User: A leucine on a beta strand lies amid the site I am looking at, on a STAS domain-containing protein from Hyphomicrobiales. The binder is a nanobody.

Target: MAKVVLIGEDMDAAAMARLKPLFEELAAGTDDVTLDLTGVDFVDSSGIGGLVFLYKRLRLGSRKLRLRGARGQPLQLIAHLRLSDLIEGGKA

Starting nanobody: QVQLQESGGGLVQPGGSLRLSCAASGFTFSKNMMYWVRQAPEKGLEWVSVINANGGMTYYADSVKGRFTVSRDNAKNTLYLQMNSLKPEDAAQYYCAKVDKRRPIIEHAVRGQGTQVTVSS

A model of the two together, with the target as the first chain:
């Protein structure tokens, strides 16, 4: 069963510092992970780092990372980084 | 303090419709995205739908897509779920939910008491 994480804020350094313990917990867990980006208008390098961290750690355990609700800058960034395969349900 | 109160559940036949409501208080409703989640007996919480703060973006679990519609009225601090073409597998306790920013996992979201939806032939 996947854990659904409801980000709800821009993924910048402050947000990622608050979320770091949760992301480390999720990476050490056993479930697939869905990040809900519906409330996210912006992702900076700290946010990218968090996404890549989860993606790589989950892949090592054959666990899936899915991204939901991306639009605007986050969606463009995901496409630029060639991570569109993570988007749940294809195009938003 | 955050308070959420769900209502509108009941007993319907397969194929029937229900409209759930969630009255919100104790926070700035119009600035928060909101979720509908449900829990059937002996099952974990299942997310059903999410709607962003202004209502412009909505998402649904595959199991309800095309049958359920989430909406909100920010002037009334109320979240809605229109459920059409109900199936026995939709029977559950339904909750509206607001997330805790420090641990934004759906299982830890703030929820009300829930409202029961029962589907029987």
């Amino acid at each position: 069963m996947a854990k659904v994480v409801l980000i709800g804020e821009d993924m910048d350094a402050a947000a990622m510092a608050r979320l770091k313990p949760l992301f480390e917990e999720l990476a050490a867990g056993t479930d697939d992970v869905t990040l809900d980006l519906t409330g996210v208008d912006f992702v900076d390098s700290s946010g990218i780092g968090g996404l890549v961290f989860l993606y790589k750690r989950l892949r090592l355990g054959s666990r899936k990372l899915r991204l939901r609700g991306a639009r605007g800058q986050p969606l463009q960034l995901i496409a630029h980084l060639r991570l569109s395969d993570l988007i749940e349900g294809g195009k938003a | 303090q955050v308070q959420l109160q769900e209502s509108g559940g009941g007993l319907v036949q397969p194929g029937g419709s229900l409209r759930l409501s969630c009255a919100a208080s104790g926070f700035t409703f119009s600035k928060n995205m909101m979720y509908w989640v449900r829990q059937a007996p002996e099952k974990g919480l299942e997310w059903v739908s999410v709607i962003n703060a202004n209502g412009g973006m909505t998402y649904y679990a595959d199991s309800v897509k095309g049958r359920f519609t989430v909406s909100r009225d920010n002037a009334k601090n109320t979240l809605y779920l229109q459920m059409n073409s109900l199936k026995p597998e939709d029977a559950a306790q339904y909750y509206c939910a607001k997330v805790d920013k420090r641990r934004p996992i759906i299982e830890h979201a703030v929820r009300g008491q829930g409202t029961q939806v029962t589907v029987s032939s």

How do they meet?

Model: All structures and shifts in binding here are computed from modelled interfaces, not measured. Numbering runs sequentially along each chain, with no antibody scheme.

That leucine is target L6, touched by binder M33 and Y35 in CDR1 and V99 and P104 in CDR3. CDR3 also forms backbone hydrogen bonds with target V4 and L6, while CDR2 rests against target G69 and R71. This design is our first reference, the running best against which each round is judged.

User: What does Y35->V do?

Model: Computed binding goes up sharply, and this becomes the reference. The CDR1 tyrosine touches target L6 and hydrogen-bonds to target D36; valine keeps only the leucine contact. Binder I105 moves from target L22 to V5, and binder I106 lets go of target V4. The ring may be too bulky here, costing more than its hydrogen bond returns.

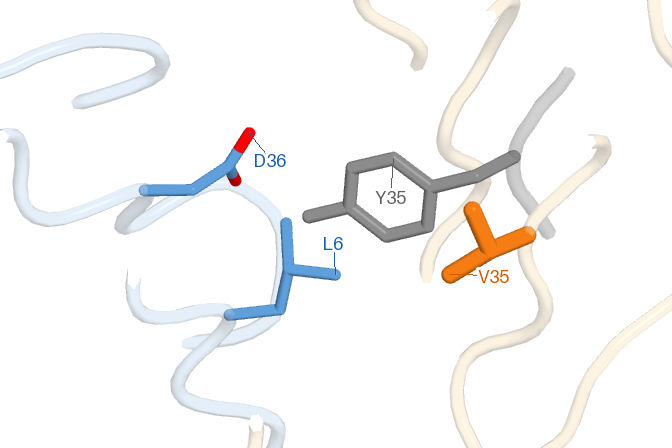
Y35->V beside target L6 and D36, with the old side chain gray, the new one orange and target residues blue. Throughout, dashed lines are the polar contacts of just the one model drawn; the text follows the consensus of the predictions, so the two can differ.

User: How about K101->E/I106->L?

Model: The pair scores far below the reference. Both CDR3 residues start with only glancing contacts, K101 with target E9, R18 and L19, and I106 with target L6. The variant cannot be placed reliably, which such light contacts do not explain.

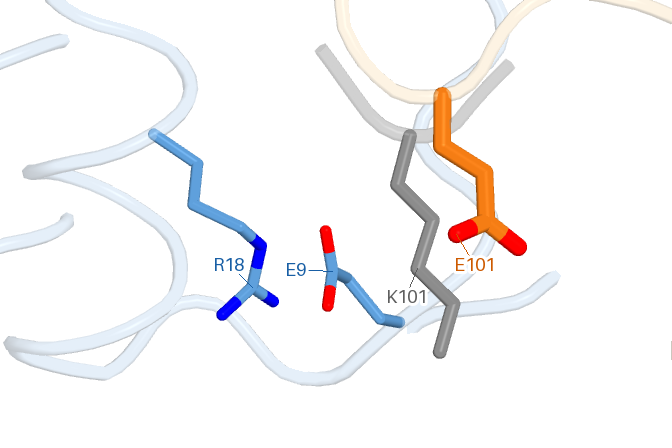
K101->E near target E9 and R18.

User: And K101->G/P104->R?

Model: Computed binding goes down steeply. Binder P104 lies against target V5, L6 and L19, its backbone bonded to L6, and the variant has no dependable pose. Arginine may suit that greasy patch poorly, and glycine may loosen CDR3, but their effects are not separated.

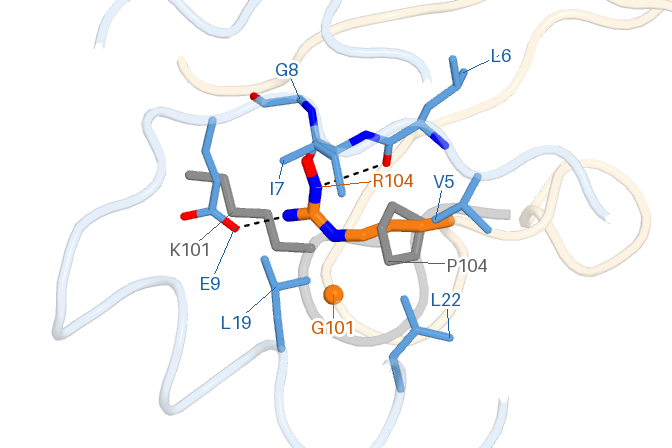
P104->R and K101->G with target V5, L6, E9 and L19.

User: What comes of V35->T/Y59->T?

Model: It scores above the reference, and both changes carry forward. Binder T35 still touches target L6. In CDR2, Y59 contacts target R68 and G69 and hydrogen-bonds to E88; threonine keeps R68 and bonds instead to target D36 and T38. A short hydroxyl side chain seems to suit that polar patch, though this round alone cannot assign credit.

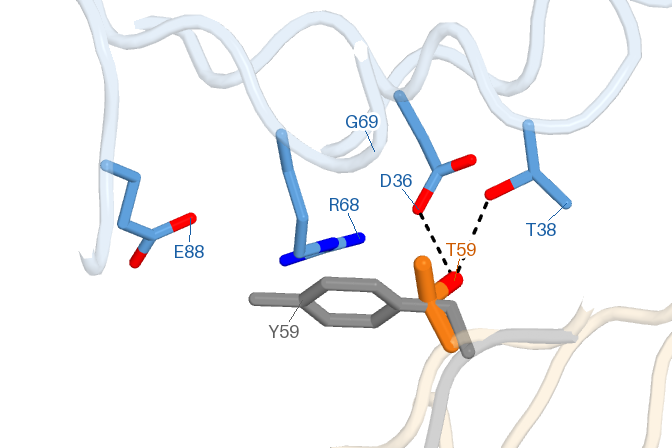
Y59->T among target D36, T38, R68, G69 and E88.

User: What about N52->K/T59->Y?

Model: Computed binding goes down a long way. In CDR2, N52 rests on target T38, whereas lysine only grazes target G8, E9 and G39. The nanobody shifts, with Y59 bonding to target D41 and binder D62 pairing with target R71. Binder M33 and T35 both leave target L6, a loss the new polar contacts apparently cannot offset.

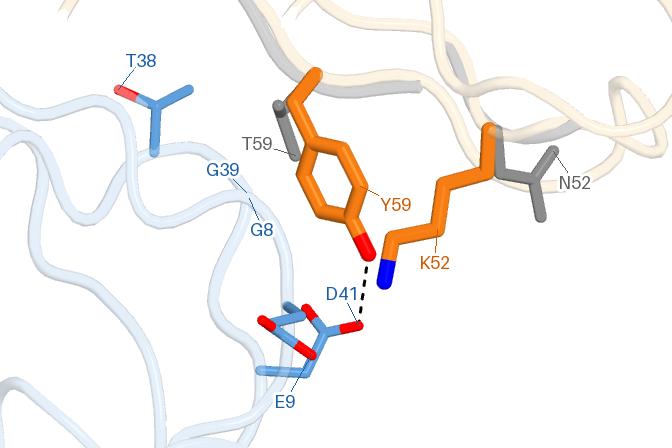
T59->Y and N52->K near target G8, E9, T38, G39 and D41, with the old binder laid onto the new pose.

User: How does N52->D/P104->N fare?

Model: It scores far below the reference. No trustworthy arrangement replaces binder N52 on target T38 and binder P104 on target V5, L6, L19 and L22. A polar amide among those hydrophobic residues is a plausible cost, as is the added charge in CDR2.

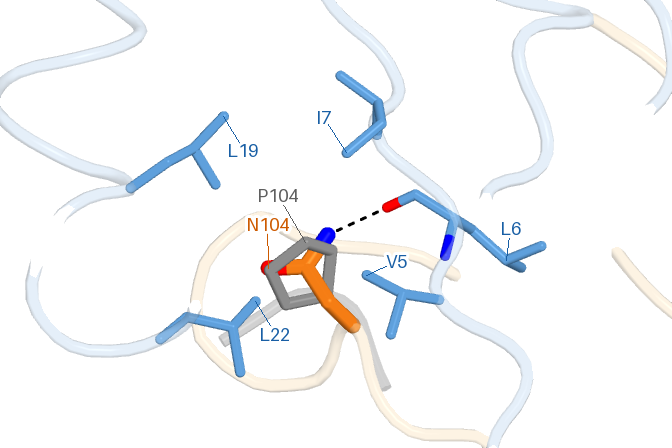
P104->N with target V5, L6, L19 and L22.

User: What happens with M33->W?

Model: Computed binding goes down heavily. The flexible CDR1 methionine lies along target L6, I7 and G8, and with tryptophan the placement becomes uncertain. A large rigid ring probably cannot lie in the same way.

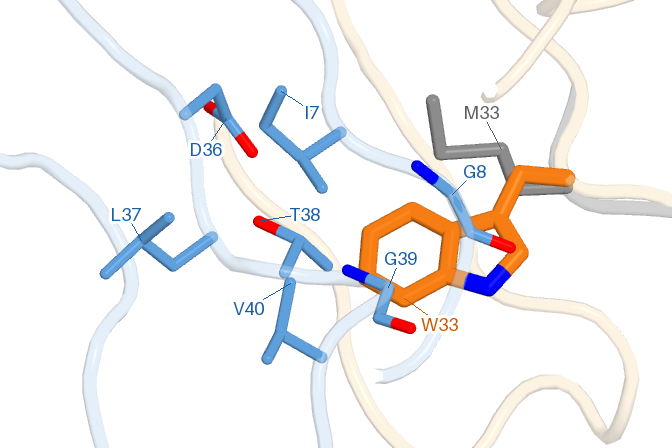
M33->W laid onto the earlier design's pose, near target I7, G8, T38 and G39.

User: And R103->H/P104->W?

Model: This falls far below the reference. Binder R103 forms a salt bridge with target E25, beside the helix leucines that binder P104 touches; the variant finds no convincing fit. Mostly neutral histidine would be expected to weaken that bridge, and tryptophan may crowd the leucines.

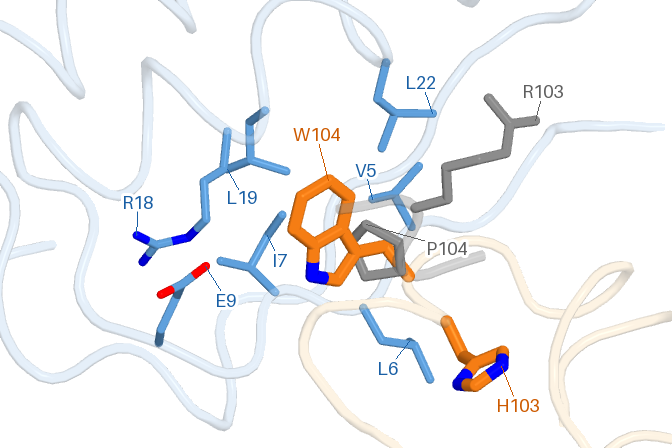
P104->W and R103->H with target L6, R18, L19 and L22.

User: What does N52->P give?

Model: Computed binding goes down. Proline touches target T38 just as asparagine does. Binder framework residue W47 leaves target L6, but binder V50 reaches it, and binder I106 gains a backbone bond to target V4. These exchanges do not clearly explain the drop.

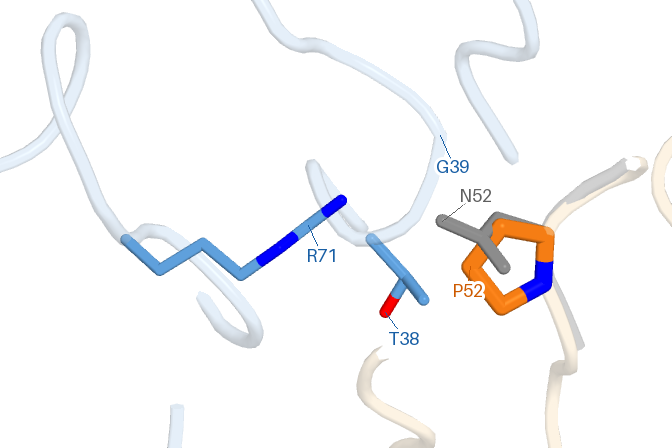
N52->P beside target T38, G39 and R71.

User: How about M33->S/R103->I?

Model: The variant scores far below the reference. Serine merely brushes target G8, where methionine covers L6 through G8, and isoleucine gives up the bridge to target E25 without finding a lasting partner. Binder T59 also loses its bond to target D36. Lost packing and lost charge pairing could both contribute.

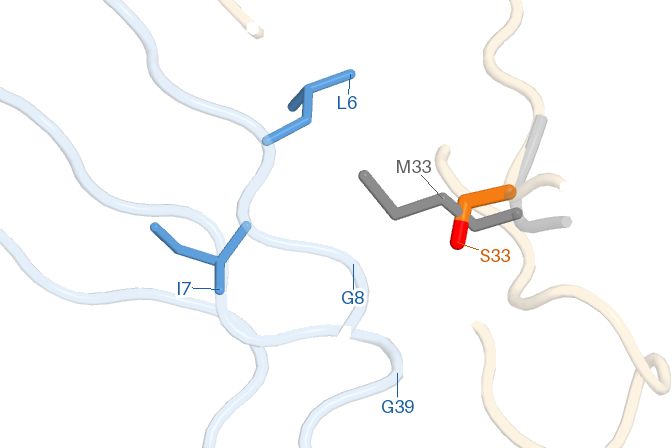
M33->S with target L6, I7, G8 and G39.

User: What does P104->W do alone?

Model: Computed binding goes down sharply. Proline's seat between the target's strand and helix gives way to an unresolved pose, even with binder R103 retained. This change is therefore damaging by itself, perhaps because the compact proline ring both fits the space and shapes CDR3 for its backbone bond to target L6.

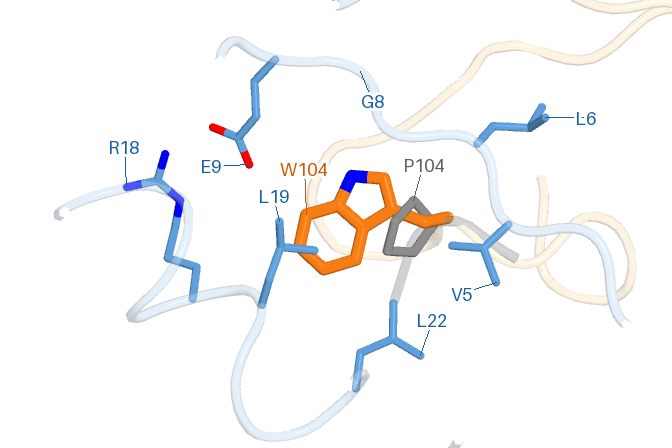
P104->W among target V5, L6, L19 and L22.

User: And K101->F/R102->Y?

Model: That lands far below the reference. In CDR3, K101 sits near the like charge of target R18, and R102 skims target R18, L19 and L22. Removing the repulsion might seem helpful, yet the aromatic pair yields no reliable complex. The contacts leave the reason open.

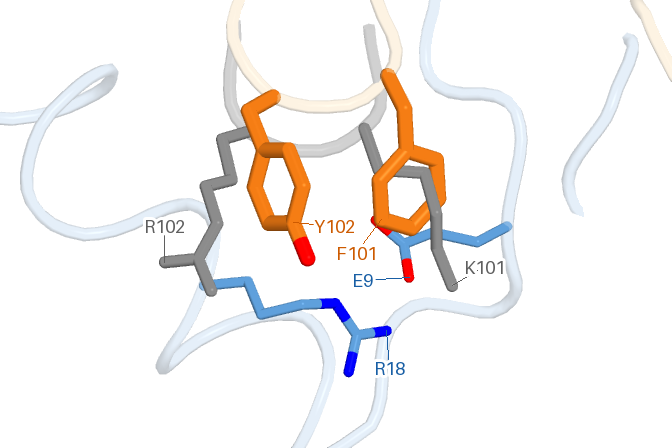
K101->F and R102->Y near target E9 and R18.

User: What comes of T59->Y/P104->L?

Model: Computed binding goes down greatly. The changes remove the hydroxyl that bonds to target D36 and T38 and the ring nestled against target L19 and L22, and no clear pose emerges. Hydrophobicity alone may not replace proline, though the tyrosine clouds that reading.

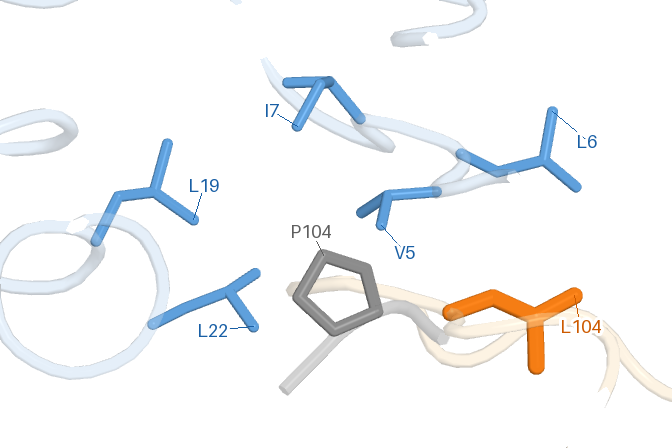
P104->L with target V5, L6, L19 and L22.

User: How does M33->W/T59->D fare?

Model: It scores below the reference. Tryptophan contacts target G8, T38 and G39, abandoning L6 and I7. Aspartate gains a salt bridge to target R68, but loses threonine's hydrogen bonds and sits against the negative target D36. The drop is milder than with M33->W alone, possibly because binder D59, Y60 and D62 all engage target R68.

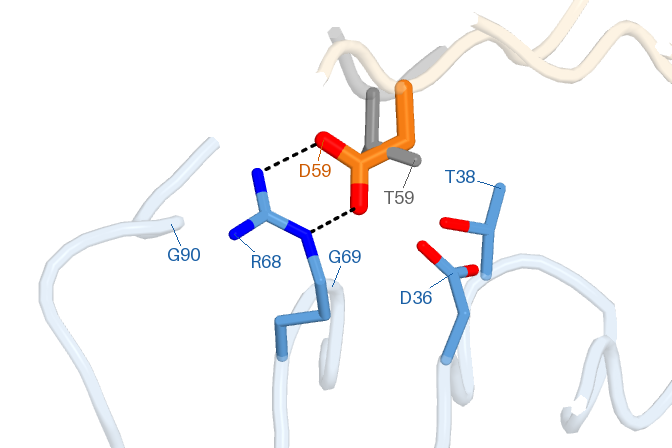
T59->D beside target D36, T38 and R68.

User: What about I106->W?

Model: Computed binding goes down by a wide margin. This CDR3 isoleucine leans on target L6, and with tryptophan the nanobody has no well-defined position. The larger ring may keep the loop from settling along the target's strand.

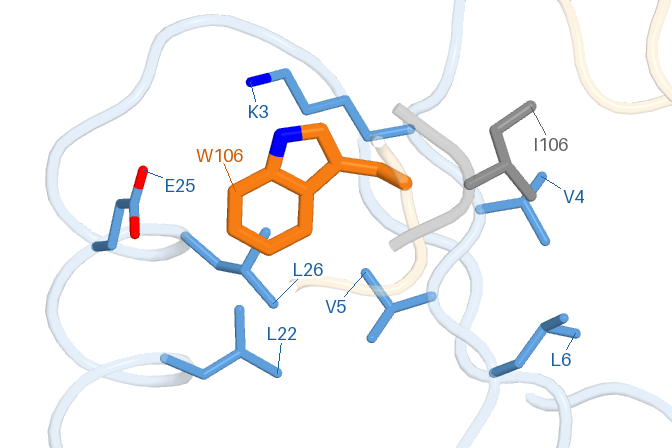
I106->W with target V4, V5, L6 and L22.

User: And T59->Y by itself?

Model: It scores below the reference. Tyrosine lies on target R68 and G69 without threonine's hydrogen bonds to target D36 and T38. Binder I106 regains target V4, while binder M33 loses target I7 and binder W47 loses target L6. This single change shows that the predictions prefer threonine here, plausibly for those bonds.

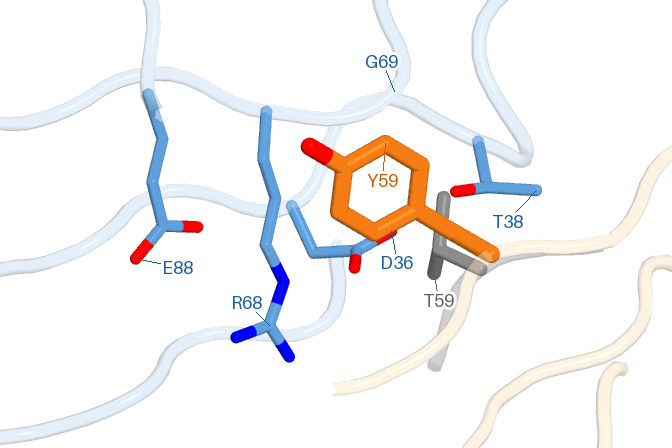
T59->Y among target D36, T38, R68 and G69.

User: What happens with V50->Q?

Model: Computed binding goes down. The CDR2 valine touches target T38, and glutamine reaches target L6 as well. However, binder T59 slips off target R68 and binder I105 off target L22. Pressing a polar amide against leucine may cost more than the added contact provides.

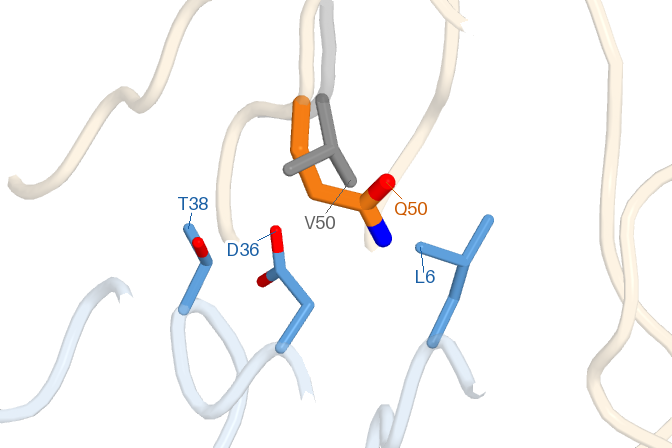
V50->Q near target L6, D36 and T38.

User: How about M33->L/M57->K?

Model: Computed binding goes up, making this the reference. Leucine keeps target L6 and G8, though not I7. In CDR2, lysine retains methionine's contact with target R71 and adds a salt bridge to target D41. Binder T59 trades its bond to target D36 for one to R71. The new charge pair is a plausible cause, but neither change is tested alone.

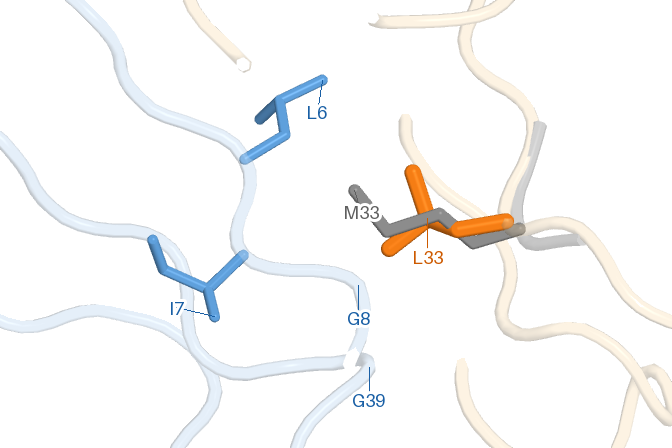
M33->L with target L6, I7, G8 and G39.

User: Which design is best overall?

Model: The one carrying M33->L/Y35->T/M57->K/Y59->T. It scores far above the start, and its interface is predicted with confidence.

Its sequence: QVQLQESGGGLVQPGGSLRLSCAASGFTFSKNLMTWVRQAPEKGLEWVSVINANGGKTTYADSVKGRFTVSRDNAKNTLYLQMNSLKPEDAAQYYCAKVDKRRPIIEHAVRGQGTQVTVSS

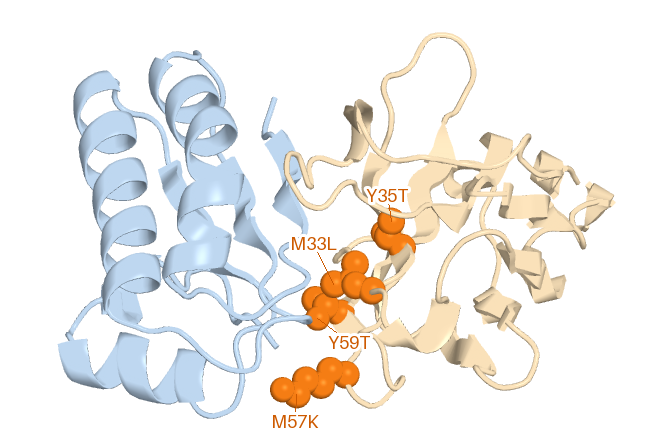
The whole final complex, with the target pale blue, the binder pale orange and side chains that differ from the start as orange spheres.

User: So what does this target want from a binder?

Model: The predictions favor close cover of target L6, supplied by binder L33, T35, W47, V99 and I106. Binder position 35 does best with a small branched side chain, and position 33 with a medium hydrophobic one.

In CDR3, they favor P104 against target V5, L19 and L22, backbone bonds to target V4 and L6, and a positive R103 facing target E25, although R103 is never changed alone. In CDR2, they favor V50 and N52 on target T38, a short hydrogen-bonding threonine at 59, and probably lysine at 57 to meet target D41.

They disfavor bulky aromatics at binder positions 33, 35, 59 and 106, glutamine at 50 and proline at 52. Lightly touching residues also deserve caution, since every paired change involving binder K101 scores far lower. Most consistently, the predictions favor keeping binder P104: computed binding goes down steeply in every variant that replaces it.